# A helical minibinder against a Psychrobacter DUF3168 protein

The target, a DUF3168 domain-containing protein from Psychrobacter, or possibly one domain of it: MDASKLIKSVLDPIVAGRVYPLKVPETAAAIVKGKPYIVYTPITSIDITTDDGHTGHERVPIQIDVYATTYGEANDTMKLALKQISNNIEGAAFDGRSPFPDPDLYRQTADIRIWGTIF

The starting binder, 91 residues long: SLSKKDKLMEKLLMKQIENAAEMFKAMLNGEGNPEIAKYFKKKGYSIKKLAEIFGEEAFERLKEIYGKKYPKVFSKDFLERTKELMLKKLN

Backbone model:
Amino acid sequence: MDASKLIKSVLDPIVAGRVYPLKVPETAAAIVKGKPYIVYTPITSIDITTDDGHTGHERVPIQIDVYATTYGEANDTMKLALKQISNNIEGAAFDGRSPFPDPDLYRQTADIRIWGTIF
Amino acid sequence: SLSKKDKLMEKLLMKQIENAAEMFKAMLNGEGNPEIAKYFKKKGYSIKKLAEIFGEEAFERLKEIYGKKYPKVFSKDFLERTKELMLKKLN
Repeated sequence: MDASKLIKSVLDPIVAGRVYPLKVPETAAAIVKGKPYIVYTPITSIDITTDDGHTGHERVPIQIDVYATTYGEANDTMKLALKQISNNIEGAAFDGRSPFPDPDLYRQTADIRIWGTIF
Repeated sequence: SLSKKDKLMEKLLMKQIENAAEMFKAMLNGEGNPEIAKYFKKKGYSIKKLAEIFGEEAFERLKEIYGKKYPKVFSKDFLERTKELMLKKLN
């Protein structure tokens, strides 16, 4: 199963579909400004790819970033995102969460692992 | 010159960019957030211009994540190939 499609489908409801791979394009950032949005990035590693010759069923590390205009909203949105993942993705693992500085927005970062394939 | 590990990482990142391009295409077609699709339609950007925008942003995001460990992967050549792949997928 494609981990990217799974994570998007699970998270779309909490931010009205504002869930994006890698980055929201800067030319469109003004449209999402003022509303929380989520960016997800599967983390590719040579060690994961080369170690086991896997048939496509492995824990895929994914970085989840929530952006919002206030600290409280970023924090609350991440809390909902992690709860949504926990409730809807069996066997999901959570490795950590922290705020991350951003010049224009409040950003929260979480690292998770879910079953699936990166591609 | 790129080591064997750098070349493998470059290959894996190009696959990740390809997958992201499919989702950017869906976004341009209004899937998930129709306001973003309306924005790009109103701006009238060509597919080539969109590929440049999305390619540069994908490159910069991946460089943020991997650039310290794999600095040689994030060359000008890799950026141009990212834009070319994005153009191919958005068409």

The site on the target includes a stretch from R18 to P25, the helix bearing A28 and I31, a run from T41 to I46, and nearby Q63, D65, R107 and F119. Every structure and binding outcome here is computed, and nothing has been measured.

Each variant is built from the current lead and compared with it. The first lead is the starting binder, which has no reliable predicted placement on the target. Mutations always refer to the binder.

## The binder's helical faces

F40M, which trades an aromatic ring in helix 2 for a flexible chain, seems to hurt predicted binding. Neither version docks convincingly, so no contact explains the loss. F40 stays.

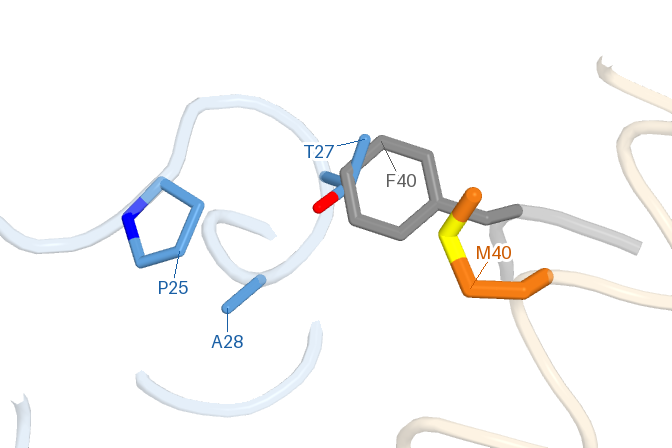
F40M near target P25, T27 and A28, with the old side chain gray, the new one orange and target residues blue. Throughout, dashed lines are the polar contacts of just the one model drawn; the text counts only contacts that most of the models share.

Think of M23H, in helix 1, as neutral for predicted binding. The more polar histidine leaves the placement just as uncertain, and the mutation is dropped.

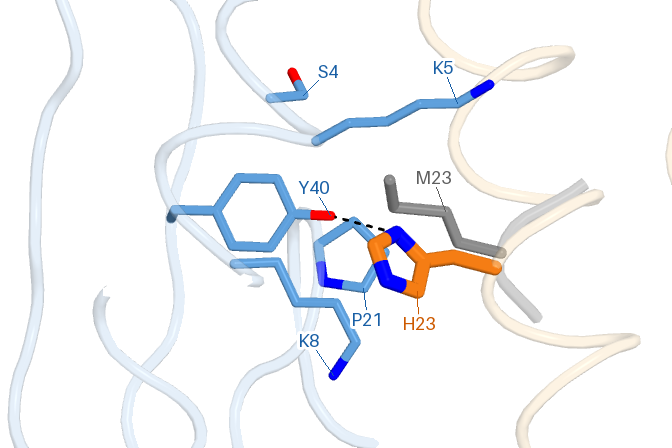
M23H with target K5, K8, P21 and Y40.

Introduce E64Y in helix 3 and predicted binding declines. An acid gives way to a bulky ring, but without a dependable complex the cause is unclear. The starting binder remains the lead.

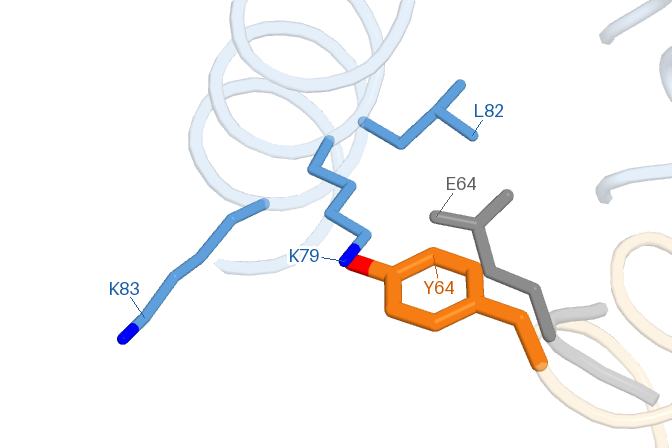
E64Y with target K79, L82 and K83, the old binder laid onto the new pose.

If you make N33D/E57L/Y66H, predicted binding goes up sharply. A well-defined complex appears. D33, in the loop before helix 2, lies against target R18, a natural partner for an acid. In helix 3, L57 covers target K23, V24 and P25, while H66 meets target T44. Leucine plausibly suits the valine, proline and lysine's hydrocarbon stem better than glutamate does, although the credit cannot be divided among the mutations. This variant becomes the current lead.

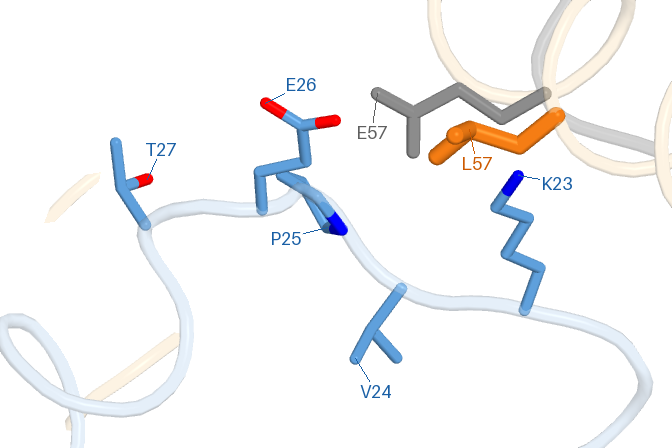
E57L with target K23, V24, P25, E26 and T27.

## Helix 1 along target P21 and T44

M23E seems to help predicted binding. Methionine and glutamate both rest on target P21, so the contacts do not account for the gain. Target K5 and K8 are nearby, but no salt bridge forms with either. E23 joins the lead.

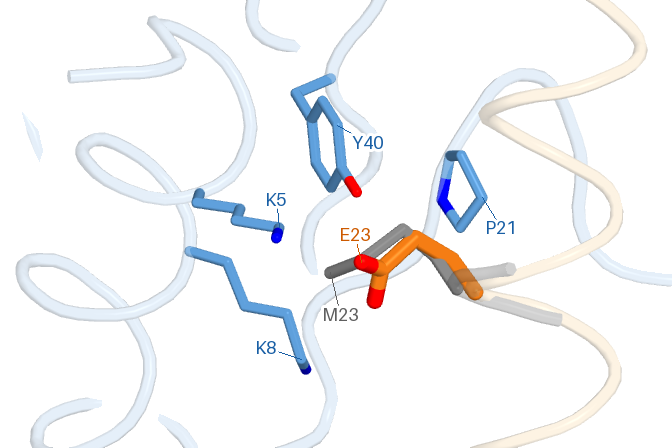
M23E with target K5, K8, P21 and Y40.

Think of A20R/Y70M as a large downgrade to predicted binding. In the lead, A20 of helix 1 nestles against target P21 and L22, and Y70, in the loop after helix 3, leans on target I46. The variant no longer docks reliably. Arginine may be too large for the alanine's niche, though losing the tyrosine ring could also matter. Both mutations are discarded.

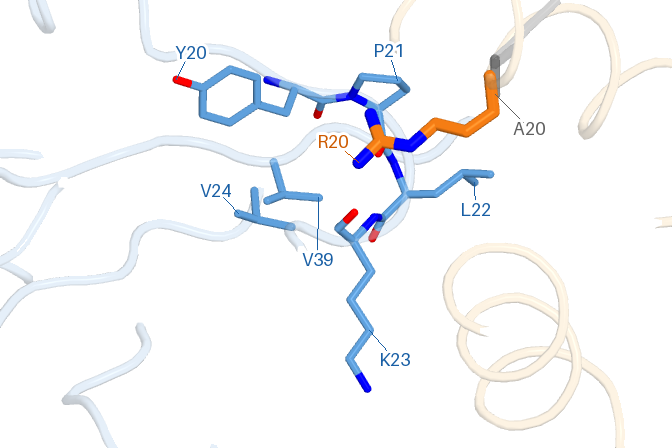
A20R with target Y20, P21, L22 and K23, the variant laid onto the earlier design's pose.

Introduce L8I/Q16N, both in helix 1, and what you get is a decline in predicted binding. Position 8 keeps its contact with target I46. Q16, however, hydrogen-bonds to target T44 and the backbone of P42 and lies against F119, whereas N16 only grazes this area. Asparagine, one carbon shorter, probably cannot reach, although it is not tested alone. Binder R61 also loses a hydrogen bond to the backbone of target L22, while binder I36 gains contact with target I31. The lead is unchanged.

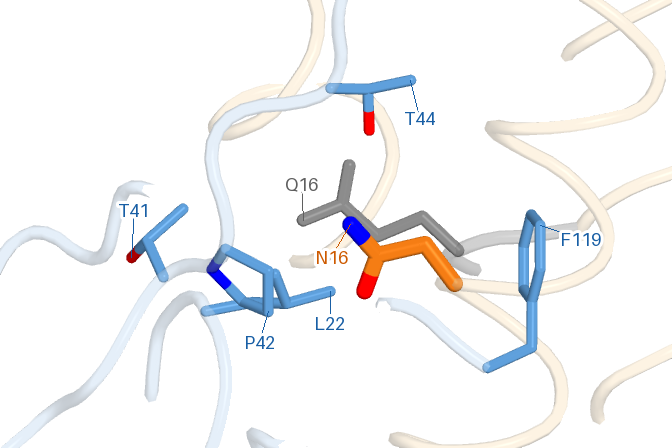
Q16N with target L22, T41, P42, T44 and F119.

## Around target P25, F119 and the polar strands

If you make L57V in helix 3, predicted binding stays put. Valine touches target K23 and P25 just as leucine does, suggesting that a smaller aliphatic group is enough here. The lead keeps L57.

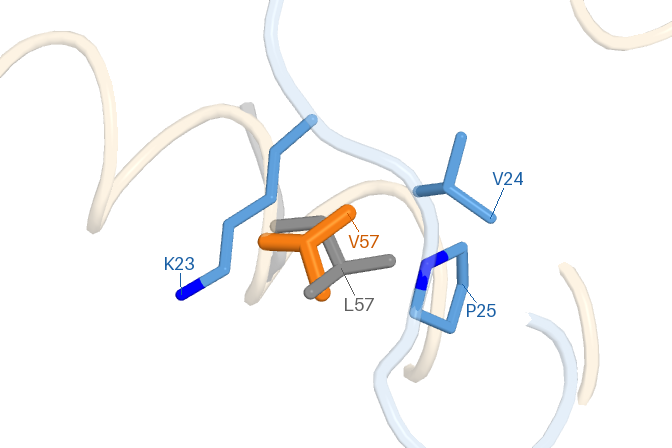
L57V with target K23, V24 and P25.

L12Y, in helix 1, seems not to matter for predicted binding. Tyrosine retains leucine's contacts with target T44, I46 and F119 and extends to H54. Meanwhile, binder L13 lets go of target T44, and binder Y70 of target I46. The gain and losses may cancel, and L12 is retained.

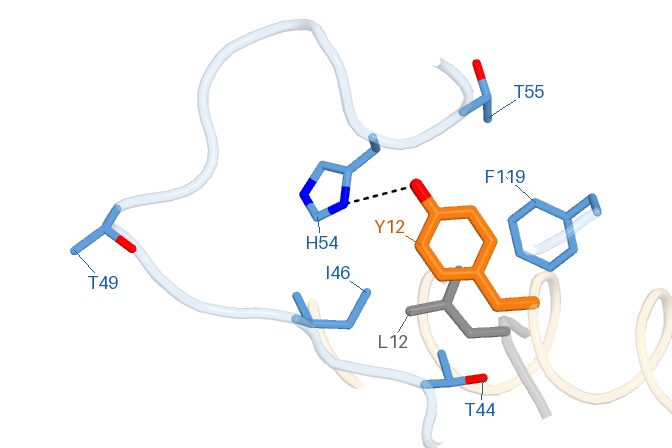
L12Y with target T44, I46, H54 and F119.

Think of D33E/E35K/R61M as a severe downgrade to predicted binding. The complex becomes uncertain. In the lead, loop residue D33 forms a salt bridge with target R18, and E35 of helix 2 brushes target I31. R61 of helix 3 lies along target L22 and K23, hydrogen-bonds to T41, Q63 and the L22 backbone, and pairs with D65, despite the like charge of target R107 nearby. Methionine cannot reproduce that polar network, making R61M a likely but unproven cause. None of these mutations is kept.

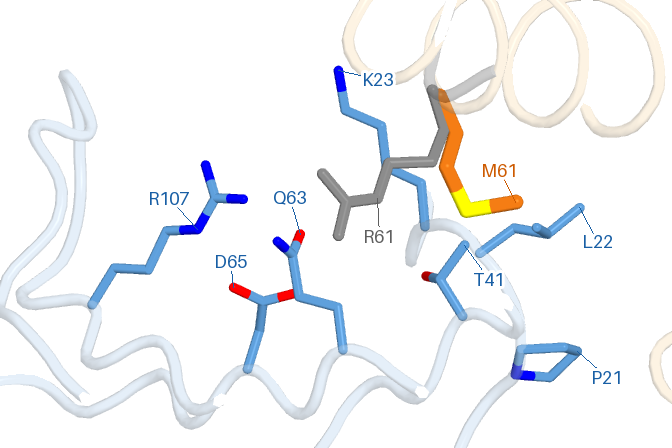
R61M with target L22, K23, T41, Q63, D65 and R107, the variant laid onto the earlier design's pose.

Introduce N19L/I53F and predicted binding falls. Both mutations turn glancing contacts into fuller ones: L19 in helix 1 against target F119, and F53 in helix 3 against target P25. Yet binder F40 loses its own contact with that proline. The new ring may simply displace an existing partner, so added hydrophobic bulk need not pay. The lead stands.

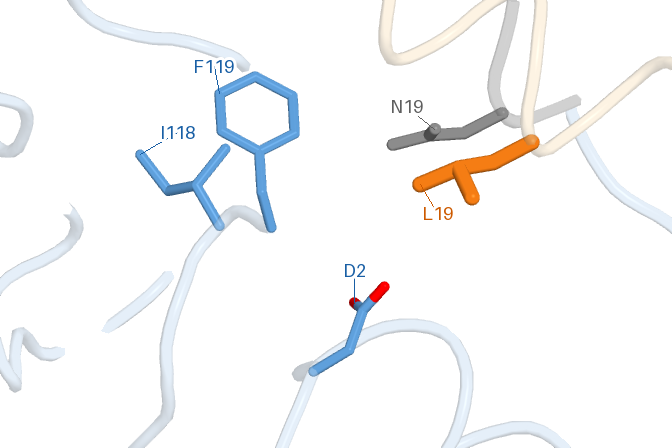
N19L with target D2, I118 and F119.

If you make I53P/L57R, predicted binding goes down steeply. P53 holds no lasting contact with the target, and proline, lacking a backbone NH, may disturb helix 3. R57 gains a salt bridge to target E26 but brings positive charge against target K23. Positions 53 and 57 both lose touch with target P25, as does binder F40. Either mutation could be responsible, and both are set aside.

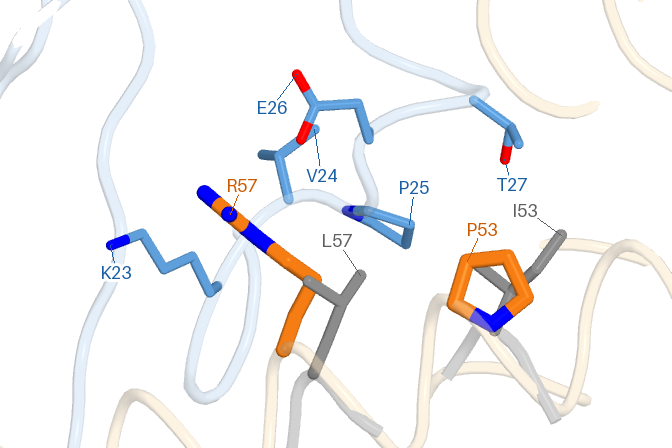
L57R and I53P with target K23, V24, P25 and E26.

## The flanks at target K8 and I31

E23R, in helix 1, seems to make little difference to predicted binding. Arginine still rests on target P21 and now also touches target K8, despite their like charges. Since reversal is tolerated, negative charge is unlikely to explain the earlier gain from M23E. E23 stays.

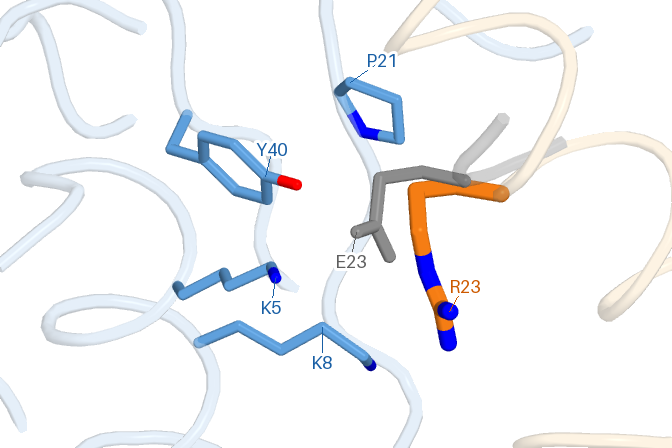
E23R with target K5, K8, P21 and Y40.

Think of Y39F, in helix 2, as a neutral change for predicted binding. Removing the hydroxyl costs the contact with target T27, but the ring remains against A28 and I31. The ring therefore appears to be the useful part. The lead keeps tyrosine.

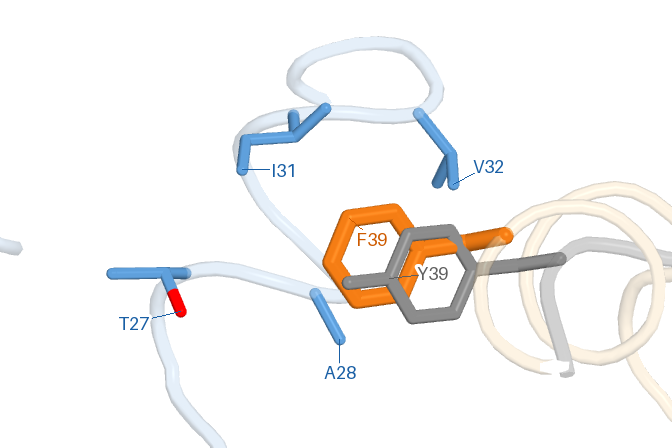
Y39F with target T27, A28, I31 and V32.

## Helix 3, the R18 loop contact and the scaffold

Introduce E64I and what you get is a steep decline in predicted binding. The binder loses its reliable placement, although E64 has no persistent target contact in the current lead, so direct contacts do not explain the result. Tyrosine also fared worse here. Glutamate may offer favorable charge near target R107, or suit helix 3 better, and it is retained.

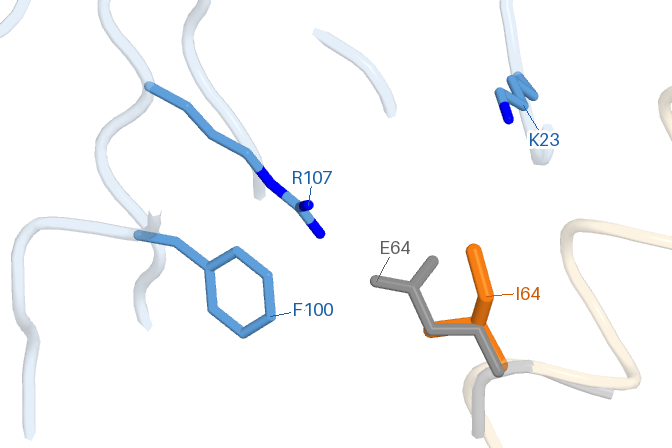
E64I with target K23, F100 and R107, the variant laid onto the earlier design's pose.

If you make E35F/L57S/I65V, predicted binding drops sharply. No dependable complex remains. F35 puts a ring where helix 2 only skimmed target I31. In helix 3, serine replaces the leucine covering target K23 and P25, and valine shortens the isoleucine lying on target T41 and I43. Thinning both nonpolar contacts could explain the loss, but no mutation is isolated. The lead is unchanged.

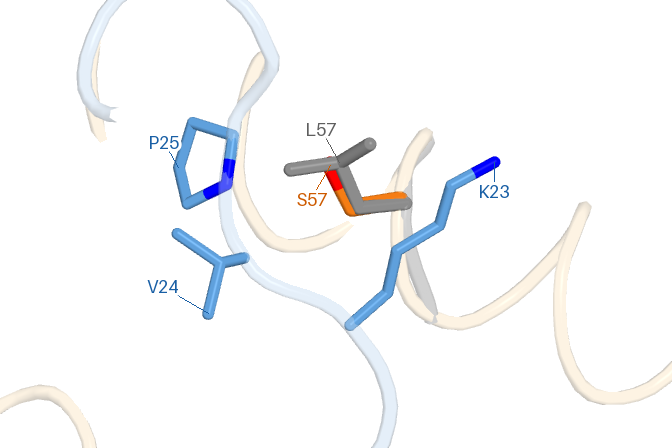
L57S with target K23, V24 and P25, the variant laid onto the earlier design's pose.

D33N/L57Y/I65L seems to hurt predicted binding badly. Much of the packing survives: N33 touches target R18, Y57 covers target K23, V24 and P25, and L65 meets target T41 and I43. The salt bridge to R18 disappears, and the reshaped helix 3 side chains may fit less well, but the contacts do not settle the cause. The variant is dropped.

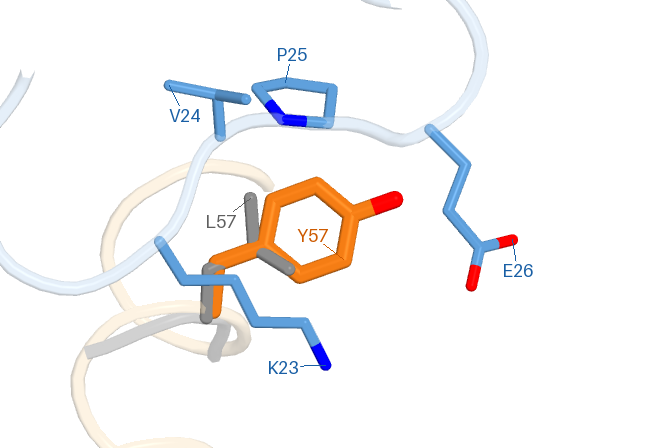
L57Y with target K23, V24, P25 and E26.

Think of D33E alone as neutral for predicted binding. The longer acid still lies against target R18 but no longer forms the salt bridge, so that bridge appears dispensable. This also points toward E35K or R61M in the earlier D33E/E35K/R61M loss. D33 remains.

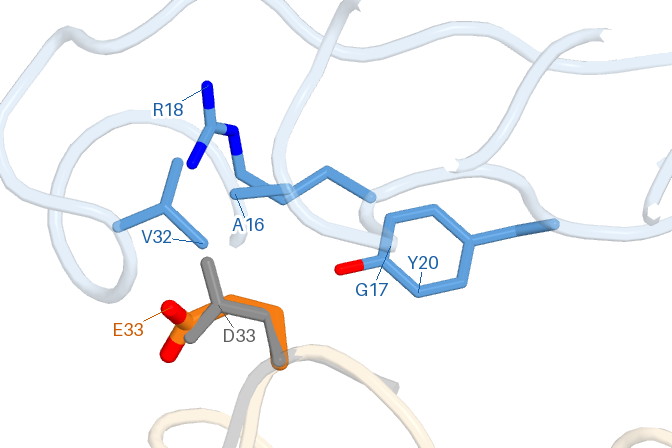
D33E with target A16, G17, R18 and Y20.

Introduce L50I/T82I and predicted binding improves. Neither position, in helices 3 and 4 respectively, holds a steady target contact before or after. Elsewhere, binder Q16 gains packing on target L22 and binder I36 on target V24, while binder L13 leaves target T44 and R61 loses its hydrogen bond to the target L22 backbone. The pair may act indirectly by adjusting how the helices sit together. Both mutations enter the lead.

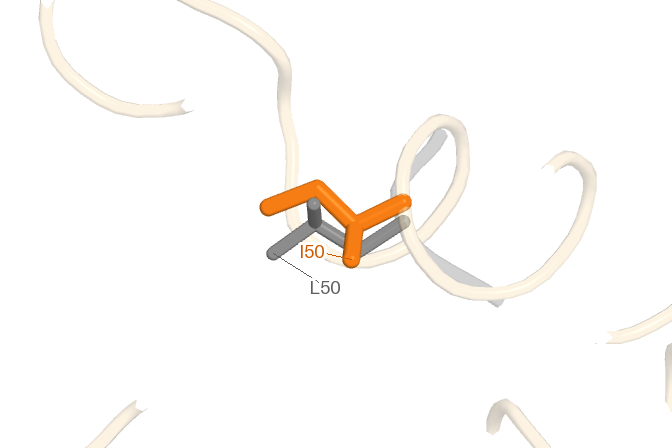
L50I, with no target residue close enough to be drawn.

## What the target asks of a binder

The best design carries M23E/N33D/L50I/E57L/Y66H/T82I. It has a confidently modelled interface and is predicted to bind far better than the starting binder.

Its sequence: SLSKKDKLMEKLLMKQIENAAEEFKAMLNGEGDPEIAKYFKKKGYSIKKIAEIFGELAFERLKEIHGKKYPKVFSKDFLERIKELMLKKLN

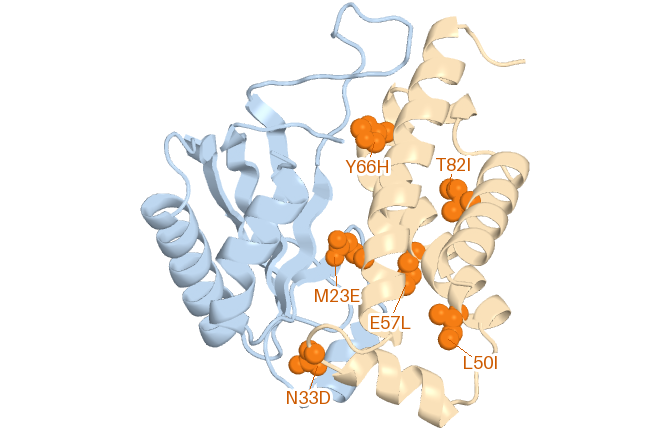
The final complex, with the target pale blue, the binder pale orange and side chains that differ from the start as orange spheres.

The predictions favor broad, mostly nonpolar coverage of target Y20 to P25, supplied by binder A20, F24, M27, I36, L57 and L62. Position 57 takes leucine or valine, while position 20 is probably best left small. Binder L8, M9, L12, I65, H66 and Y70 cover the run from target T41 to I46, and an aromatic ring at 39 suits target I31.

Within this packing, the models favor polar side chains with sufficient reach: binder Q16 for target P42 and T44, and R61 for target T41, Q63 and D65, though neither was mutated alone. Glutamate is preferred at 64, where it forms a salt bridge with target R107 in the final model, and binder E60 pairs with target K23. Either acid serves at 33 beside target R18, and position 23 accepts glutamate or arginine.

The predictions argue against hydrophobic replacements for E64 and, less firmly because the mutations came in groups, against shortening Q16, removing R61's charge, putting proline in helix 3 or crowding target P25 with larger side chains.